Nanobody design against a bacterial addiction module antidote protein

The site on this bacterial addiction module antidote protein presents a binder with mixed chemistry. Its helices expose tyrosines and aliphatic side chains, bordered by a cluster of acidic residues and scattered basic ones, so a nanobody (VHH) has to cover nonpolar surface while accommodating charges of both signs.

Target sequence: MNKKIHIKKSYRNLSKYEDYLIKKLKNKRYAAMYLQEALEDYQESGDTAVLLIAFRYVAKAQGGIAGLAKKTHLHEKTLYRTLSKNGNPRLDTLWRLFSALGFQLRVATA

Starting nanobody: QVQLQESGGGLVQAGGSLRLSCAASGYISSTLITGWYRQAPGKEREFVAAIFGRRITFYADSVKGRFTISRDNAKNTVYLQMNSLKPEDTAVYYCAANDVSEGLAEYWGQGTQVTVSS

Modelled complex:
Amino acid sequence: MNKKIHIKKSYRNLSKYEDYLIKKLKNKRYAAMYLQEALEDYQESGDTAVLLIAFRYVAKAQGGIAGLAKKTHLHEKTLYRTLSKNGNPRLDTLWRLFSALGFQLRVATA
Amino acid sequence: QVQLQESGGGLVQAGGSLRLSCAASGYISSTLITGWYRQAPGKEREFVAAIFGRRITFYADSVKGRFTISRDNAKNTVYLQMNSLKPEDTAVYYCAANDVSEGLAEYWGQGTQVTVSS
């Protein structure tokens, strides 16, 4: 019989997946590719929540939410809310977040 | 609550291919990251691949280029296409899903055996 013990242990430990992803996202080139995929996903789906959560992982890898808050002069609580599934950042806020992490938004032909 | 059911495991010769399926039922949100993990005898469970949203994919280095994760939203099913299989890929493969927007809820299937003979 499958036991809930394995599931309960896993509830408390996302660390293997998150650790592996965050380790890769510390590399700036990889993080840029990851964000490009997230933006393309948004173009296909219109799903703001997926984009913002992907950005949150990059922020975690690139110095954390607290570091990003300092760089952008935003309150940490505001930034956390902005990068949640219910966030809807203004264009200027989004631009500031990309710039603070060292990325640029560019337009390209399809 | 999400329920996950794997299928598609089996015995295959090295160099061969298999496609694993993970059918999901229950509440499926767009913030659910679905992925594959594997555990060989005597080893710890390791991450294989994950998909978030429609196209955001992530692979362990050991499988990149050989394995492809995808999803069919109409069927609530995630696939793992495994090509160029090696004996080292022999393991029980588990489908798992995490809703990272709602805390650390994790859901796991029962696993499916993949055996790659030389």

All structures here are computed, and every effect on binding is a prediction rather than a measurement. Numbering runs sequentially along each chain and follows no antibody scheme.

At the start, the binder's CDR2 spans the target's nonpolar face and its acidic stretch from Glu37 to Glu44. CDR1 meets target Tyr17, Asp47 and Ile53, CDR3 reaches target Leu14, Arg56 and Lys85, and framework Phe47 rests on target Tyr17 and Tyr20. Each variant is made from, and compared with, the best design so far, called the parent sequence.

1. In the F52N, E102D variant, the binder's predicted hold on the target is weaker. In CDR2, Phe52 lies against target Val50 and Ile53, whereas the small, polar Asn finds no lasting partner. In CDR3, Asp102 loses the salt bridge that Glu makes to target Lys85. The pose shifts, and binder Val100 gives up its backbone hydrogen bond to target Arg56. Uncovering the nonpolar patch is a plausible cause, and neither mutation is kept.

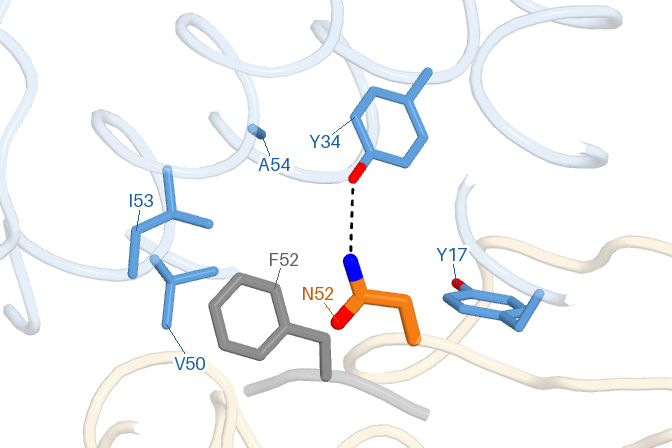
F52N beside target Tyr34, Val50 and Ile53, with the old side chain gray, the new one orange and target residues blue. In every panel, a dashed line is a polar contact in that particular model; the text follows the consensus of the predictions, so the two can differ.

2. Set against the parent sequence, the pair I33F and F52I is predicted to underperform. Phe33 in CDR1 contacts target Tyr17, as Ile does, but Ile52 leaves target Val50 and Ile53 and only grazes Tyr34. The binder again shifts. Hydrophobicity alone may not replace the ring's reach at position 52, although added bulk at 33 could also contribute. The parent sequence stays.

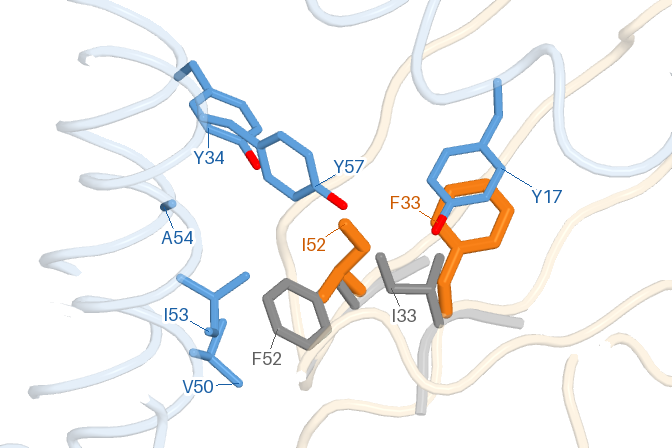
F52I and I33F with target Tyr17, Tyr34, Val50 and Ile53.

3. The G53Y, E106S variant is expected to bind less strongly than the parent sequence. Binder Gly53 sits just within reach of target Asp41 and Val50, while Glu106 in CDR3 lies along target Ser10, Tyr11 and Leu14. The variant cannot be placed reliably, so its contacts are unknown. A tyrosine may simply not fit where glycine sits, but that is an inference. Both mutations are dropped.

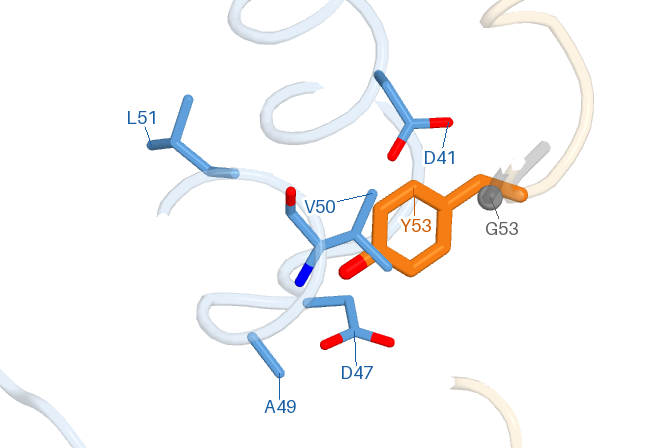
G53Y, with the variant laid onto the earlier design's pose, near target Asp41, Asp47 and Val50.

4. With F52S and R55Q, modelled engagement with the target likely fades. Ser52 trades target Val50 and Ile53 for Tyr34. Binder Arg55 forms salt bridges with target Glu37, Glu40 and Glu44, whereas the neutral Gln ends up against Met33. In the shifted pose, binder Ser30 also moves from target Asp47 to Glu37 and Asp41. Removing a ring and a charge together seems to unseat CDR2, and the variant is set aside.

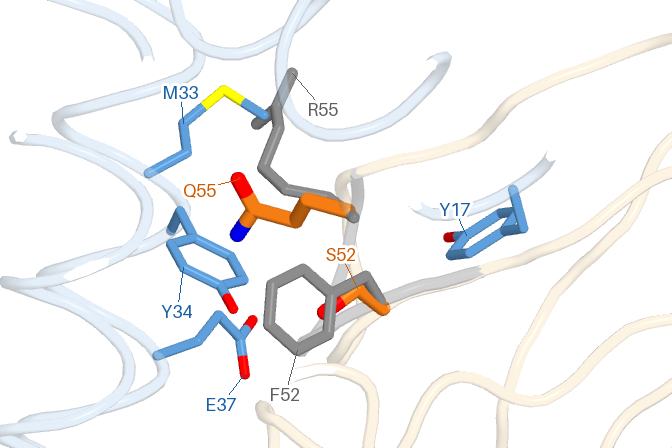
R55Q and F52S, with the old binder laid onto the new pose, near target Met33, Tyr34 and Glu37.

5. The binder with R55Q and L104Y roughly matches the parent sequence in predicted binding. Gln55 loses the salt bridges but stays against target Asp41, with a backbone hydrogen bond. In CDR3, Tyr104 exchanges leucine's contacts with target Tyr11 and Leu14 for a hydrogen bond to Glu18, and binder Trp108 picks up target Leu14. Either the salt bridges matter little or these gains offset their loss. The parent sequence is retained.

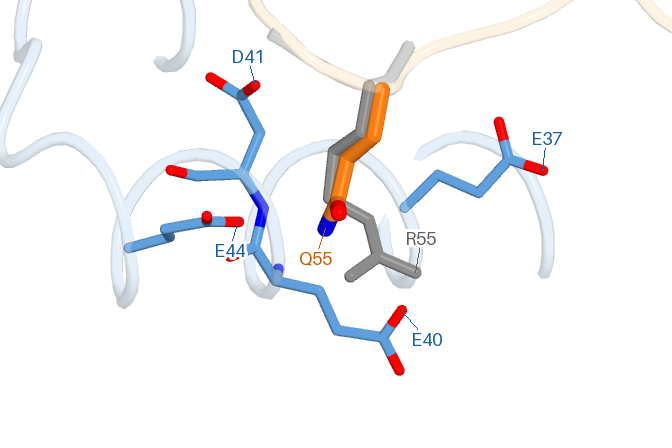
R55Q among target Glu37, Glu40, Asp41 and Glu44.

6. The pair R54N and E102D is worth a look, because it improves predicted binding. Asn54 in CDR2 keeps the backbone hydrogen bond to target Asp41 and sheds arginine's contact with Ser45. Asp102 again loses the salt bridge to target Lys85, and binder Glu106 slips off target Ser10. These losses do not explain the gain. Since E102D also appears in variant 1, F52N becomes the likelier cause of that decline. R54N and E102D are carried forward.

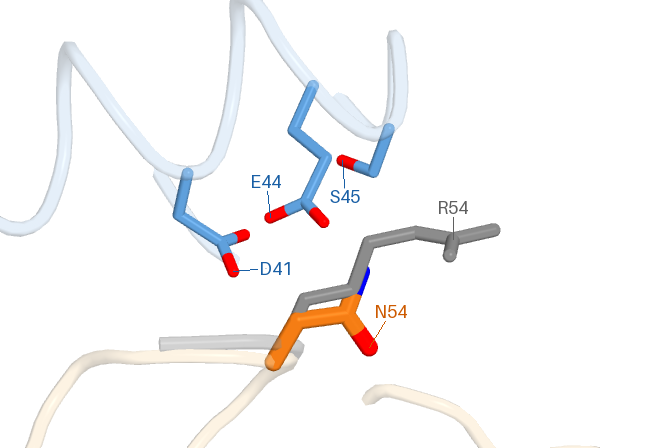
R54N next to target Asp41, Glu44 and Ser45.

7. In the S30Q, S101Y variant, the computed hold on the target is weaker. Gln30 in CDR1 loses serine's hydrogen bond to target Asp47. In CDR3, Ser101 touches only target Lys85, while Tyr also covers Ile53, Arg56 and Ser84 and hydrogen bonds to the backbone of Leu83 and Lys85. Its neighbor Val100, however, loses the backbone hydrogen bond to target Arg56. The broader contact may not repay the bonds given up, and neither mutation is kept.

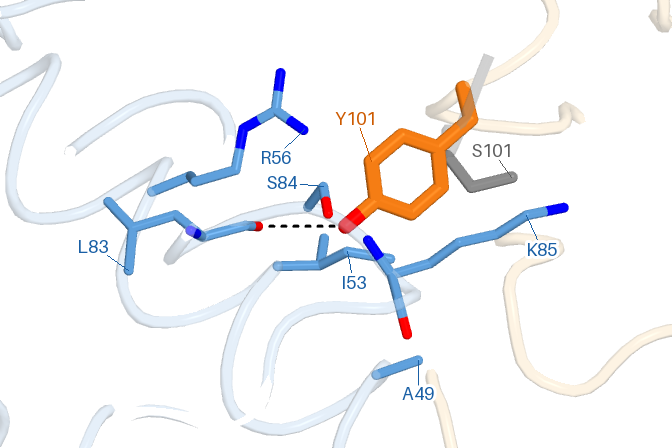
S101Y with target Ile53, Arg56, Leu83, Ser84 and Lys85.

8. Set against the parent sequence, the pair I33V and S101G is predicted to come out ahead. Ile33 by now touches target Tyr17 and Tyr57, and the shorter Val keeps only Tyr17. Gly101 merely brushes target Ile53 and Lys85, but binder Asp102 gains a salt bridge to that lysine and Leu104 settles against target Tyr11. Glycine may free the loop to position Asp102, though the two mutations' effects cannot be separated. Both enter the parent sequence.

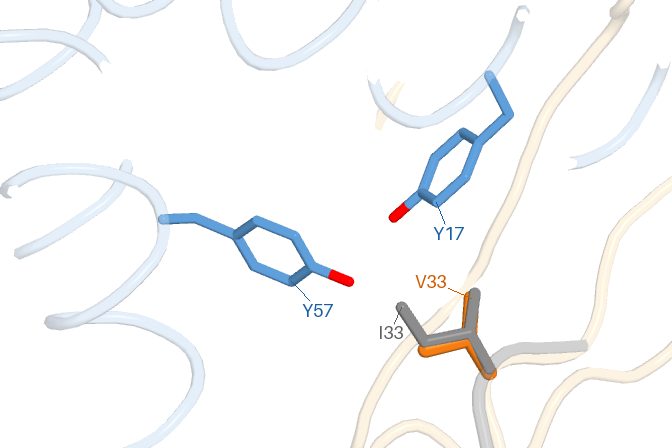
I33V beside target Tyr17 and Tyr57.

9. The N98L, E106R variant is expected to bind about as strongly as the parent sequence. In CDR3, Leu98 keeps asparagine's contact with target Leu14 and extends to Glu18. Glu106 only skims target Ser10, Tyr11 and Leu14 at this stage, and Arg skims Leu14 alone. Binder Leu104 loses target Tyr11. So loose a contact at 106 may explain why a charge reversal is tolerated. Neither mutation is adopted.

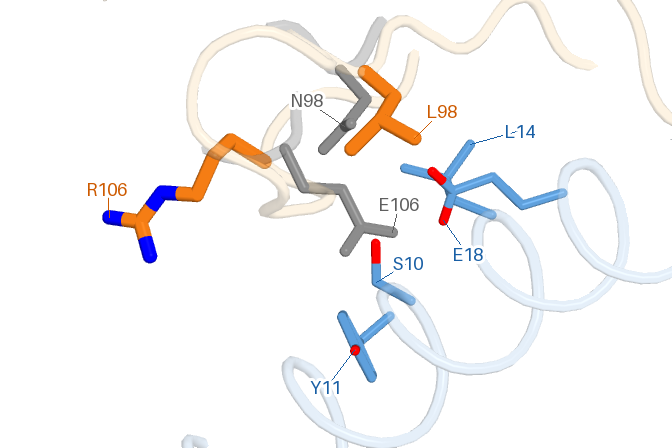
E106R and N98L with target Ser10, Tyr11, Leu14 and Glu18.

10. With F58L, modelled engagement with the target likely intensifies. Phe58 in CDR2 contacts target Tyr17, Tyr20, Leu21, Lys24 and Tyr30. Leu keeps Tyr17, Tyr20 and Leu21, and elsewhere binder Glu106 regains target Ser10. Here the gain belongs to a single mutation. A smaller, more flexible hydrophobe may seat better against this helix, even though it reaches fewer residues. F58L is carried forward.

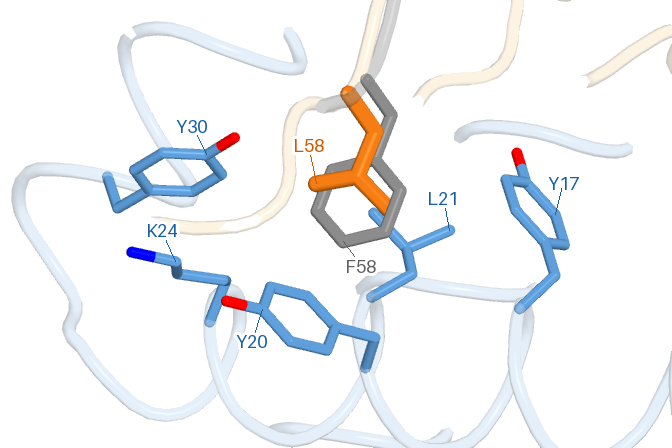
F58L among target Tyr17, Tyr20, Leu21, Lys24 and Tyr30.

11. The binder with T31K and V100F falls far below the parent sequence in predicted binding. Lys31 in CDR1 leaves target Ile53 for Ala49 and a salt bridge with Asp47. Phe100 keeps target Ile53 and spreads across Tyr17, Glu18, Leu21 and Tyr57, but lacks valine's backbone hydrogen bond to Arg56. The larger side chains may crowd the middle of the interface, although the contacts do not account for so large a drop. Both are discarded.

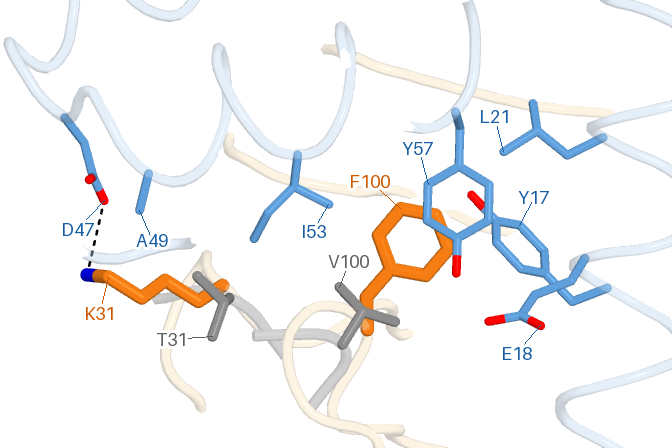
V100F and T31K with target Tyr17, Glu18, Asp47, Ile53 and Tyr57.

12. The pair I56H and Y59I is worth a look, because it impairs predicted binding. In CDR2, Ile56 nestles against target Tyr34, Glu37, Ala38 and Asp41. His loses Asp41 and adds hydrogen bonds to Glu37 and the backbone of Ala38. Meanwhile binder Arg55 loses its salt bridge to target Glu37 and its backbone hydrogen bond to Asp41, suggesting that histidine competes with its neighbor. Ile59 gives up tyrosine's faint contact with target Tyr20. The parent sequence stays.

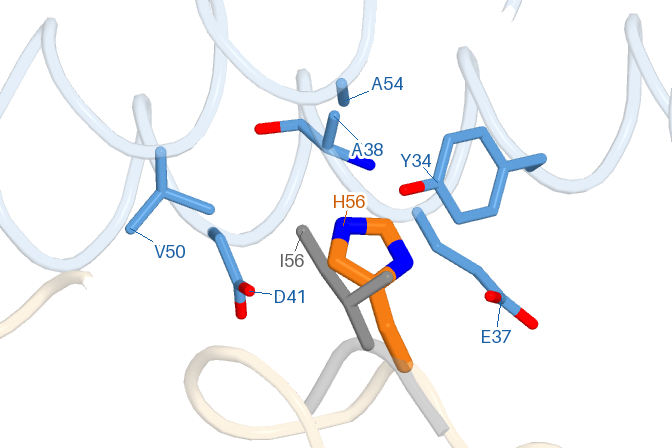
I56H beside target Tyr34, Glu37, Ala38 and Asp41.

13. In the L58I, A105L variant, the predicted hold on the target is weaker. Ile58 retains target Tyr20 and Leu21 but exchanges Tyr17 for Lys24. In CDR3, Leu105 loses alanine's marginal contact with target Ser10, and binder Glu106 also leaves that serine. Branching close to the backbone may keep isoleucine from reaching target Tyr17, though A105L could share the blame. Neither mutation is kept.

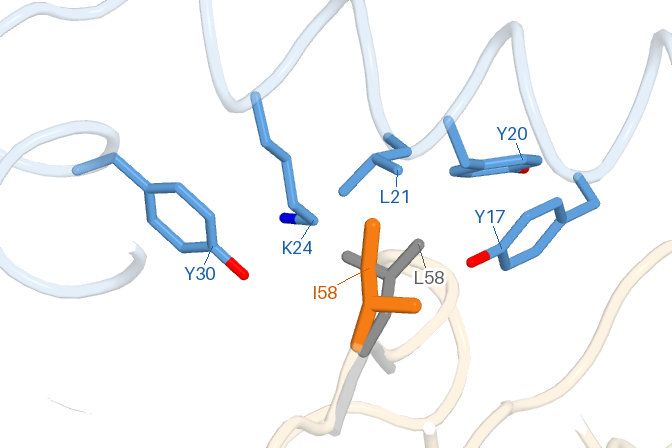
L58I with target Tyr17, Tyr20, Leu21 and Lys24.

14. The L104R variant is expected to bind about as strongly as the parent sequence. Binder Leu104 now only grazes target Tyr11 and Leu14. Arg lies against Leu14 and forms a salt bridge with target Glu18, but also approaches the positive charge of target Arg56. Attraction and repulsion may roughly cancel, and Leu104 remains.

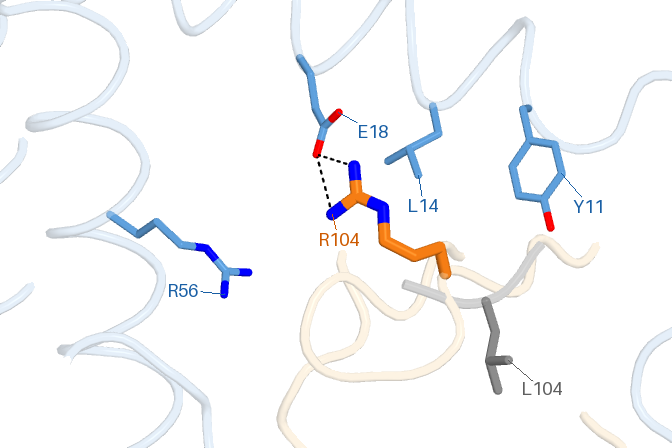
L104R near target Tyr11, Leu14, Glu18 and Arg56.

15. With I28L, modelled engagement with the target likely remains steady. Neither side chain at this CDR1 position makes a lasting contact with the target, which fits the neutral outcome. Contacts elsewhere rearrange, with binder Asp102 touching target Lys85 without a salt bridge and binder Val100 gaining target Tyr57. The mutation is not carried forward.

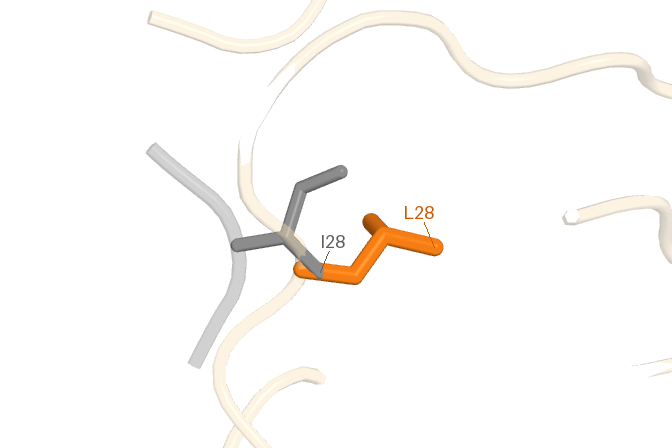
I28L, with no target residue close enough to be drawn.

16. The binder with L104R and E106Q roughly matches the parent sequence in predicted binding. Arg104 again rests on target Leu14 and pairs with Glu18. Gln106 keeps target Ser10 but loses glutamate's contact with Asn13 and its hydrogen bond to the backbone of Leu14. Because L104R alone is also neutral, the charge at 106 appears to contribute little here. The parent sequence is retained.

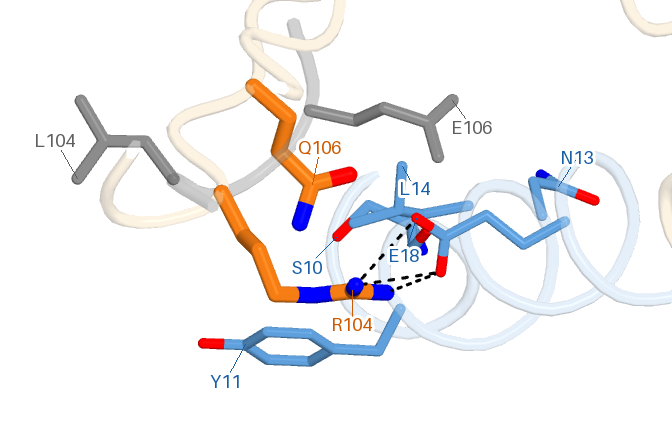
E106Q and L104R with target Ser10, Asn13, Leu14 and Glu18.

The best design overall is variant 10, which carries I33V, R54N, F58L, S101G and E102D. It is predicted to bind far better than the starting nanobody, and its interface is modelled with confidence.

Final sequence: QVQLQESGGGLVQAGGSLRLSCAASGYISSTLVTGWYRQAPGKEREFVAAIFGNRITLYADSVKGRFTISRDNAKNTVYLQMNSLKPEDTAVYYCAANDVGDGLAEYWGQGTQVTVSS

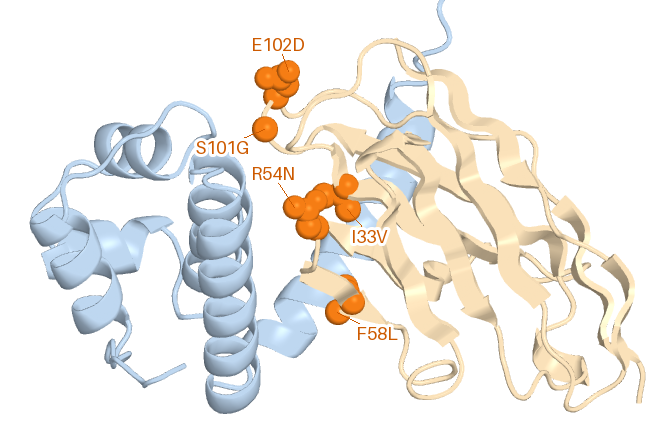
The whole final complex, with the target pale blue, the binder pale orange and side chains that differ from the start as orange spheres.

The predictions favor a binder whose CDR2 fits the target's nonpolar face closely: an aromatic Phe52 on target Val50 and Ile53, an aliphatic Ile56 against target Tyr34 and Ala38, and Leu58 on target Tyr17, Tyr20 and Leu21. Leu58 is the only improvement traced to a single mutation, while every variant lacking Phe52 shifts and fares worse. At the acidic stretch, the favored design has Asn54 making a backbone hydrogen bond to target Asp41 and Arg55 pairing with the glutamates, although Gln55 is tolerated alongside Tyr104.

In the other loops, paired mutations point toward compact side chains: Ser30 at target Asp47, Thr31 and Val100 at target Ile53, Val33 at target Tyr17, and Gly101 beside an Asp102 that can reach target Lys85. Binder positions 28, 98, 104 and 106 accept some changes without predicted benefit. The predictions argue against removing the ring at 52, putting histidine at 56 or isoleucine at 58, and adding bulk at 30, 31, 33, 53, 100 or 101, though each of these appears only with a second mutation. Above all, they favor preserving the pose and the existing backbone hydrogen bonds over adding contacts with larger side chains.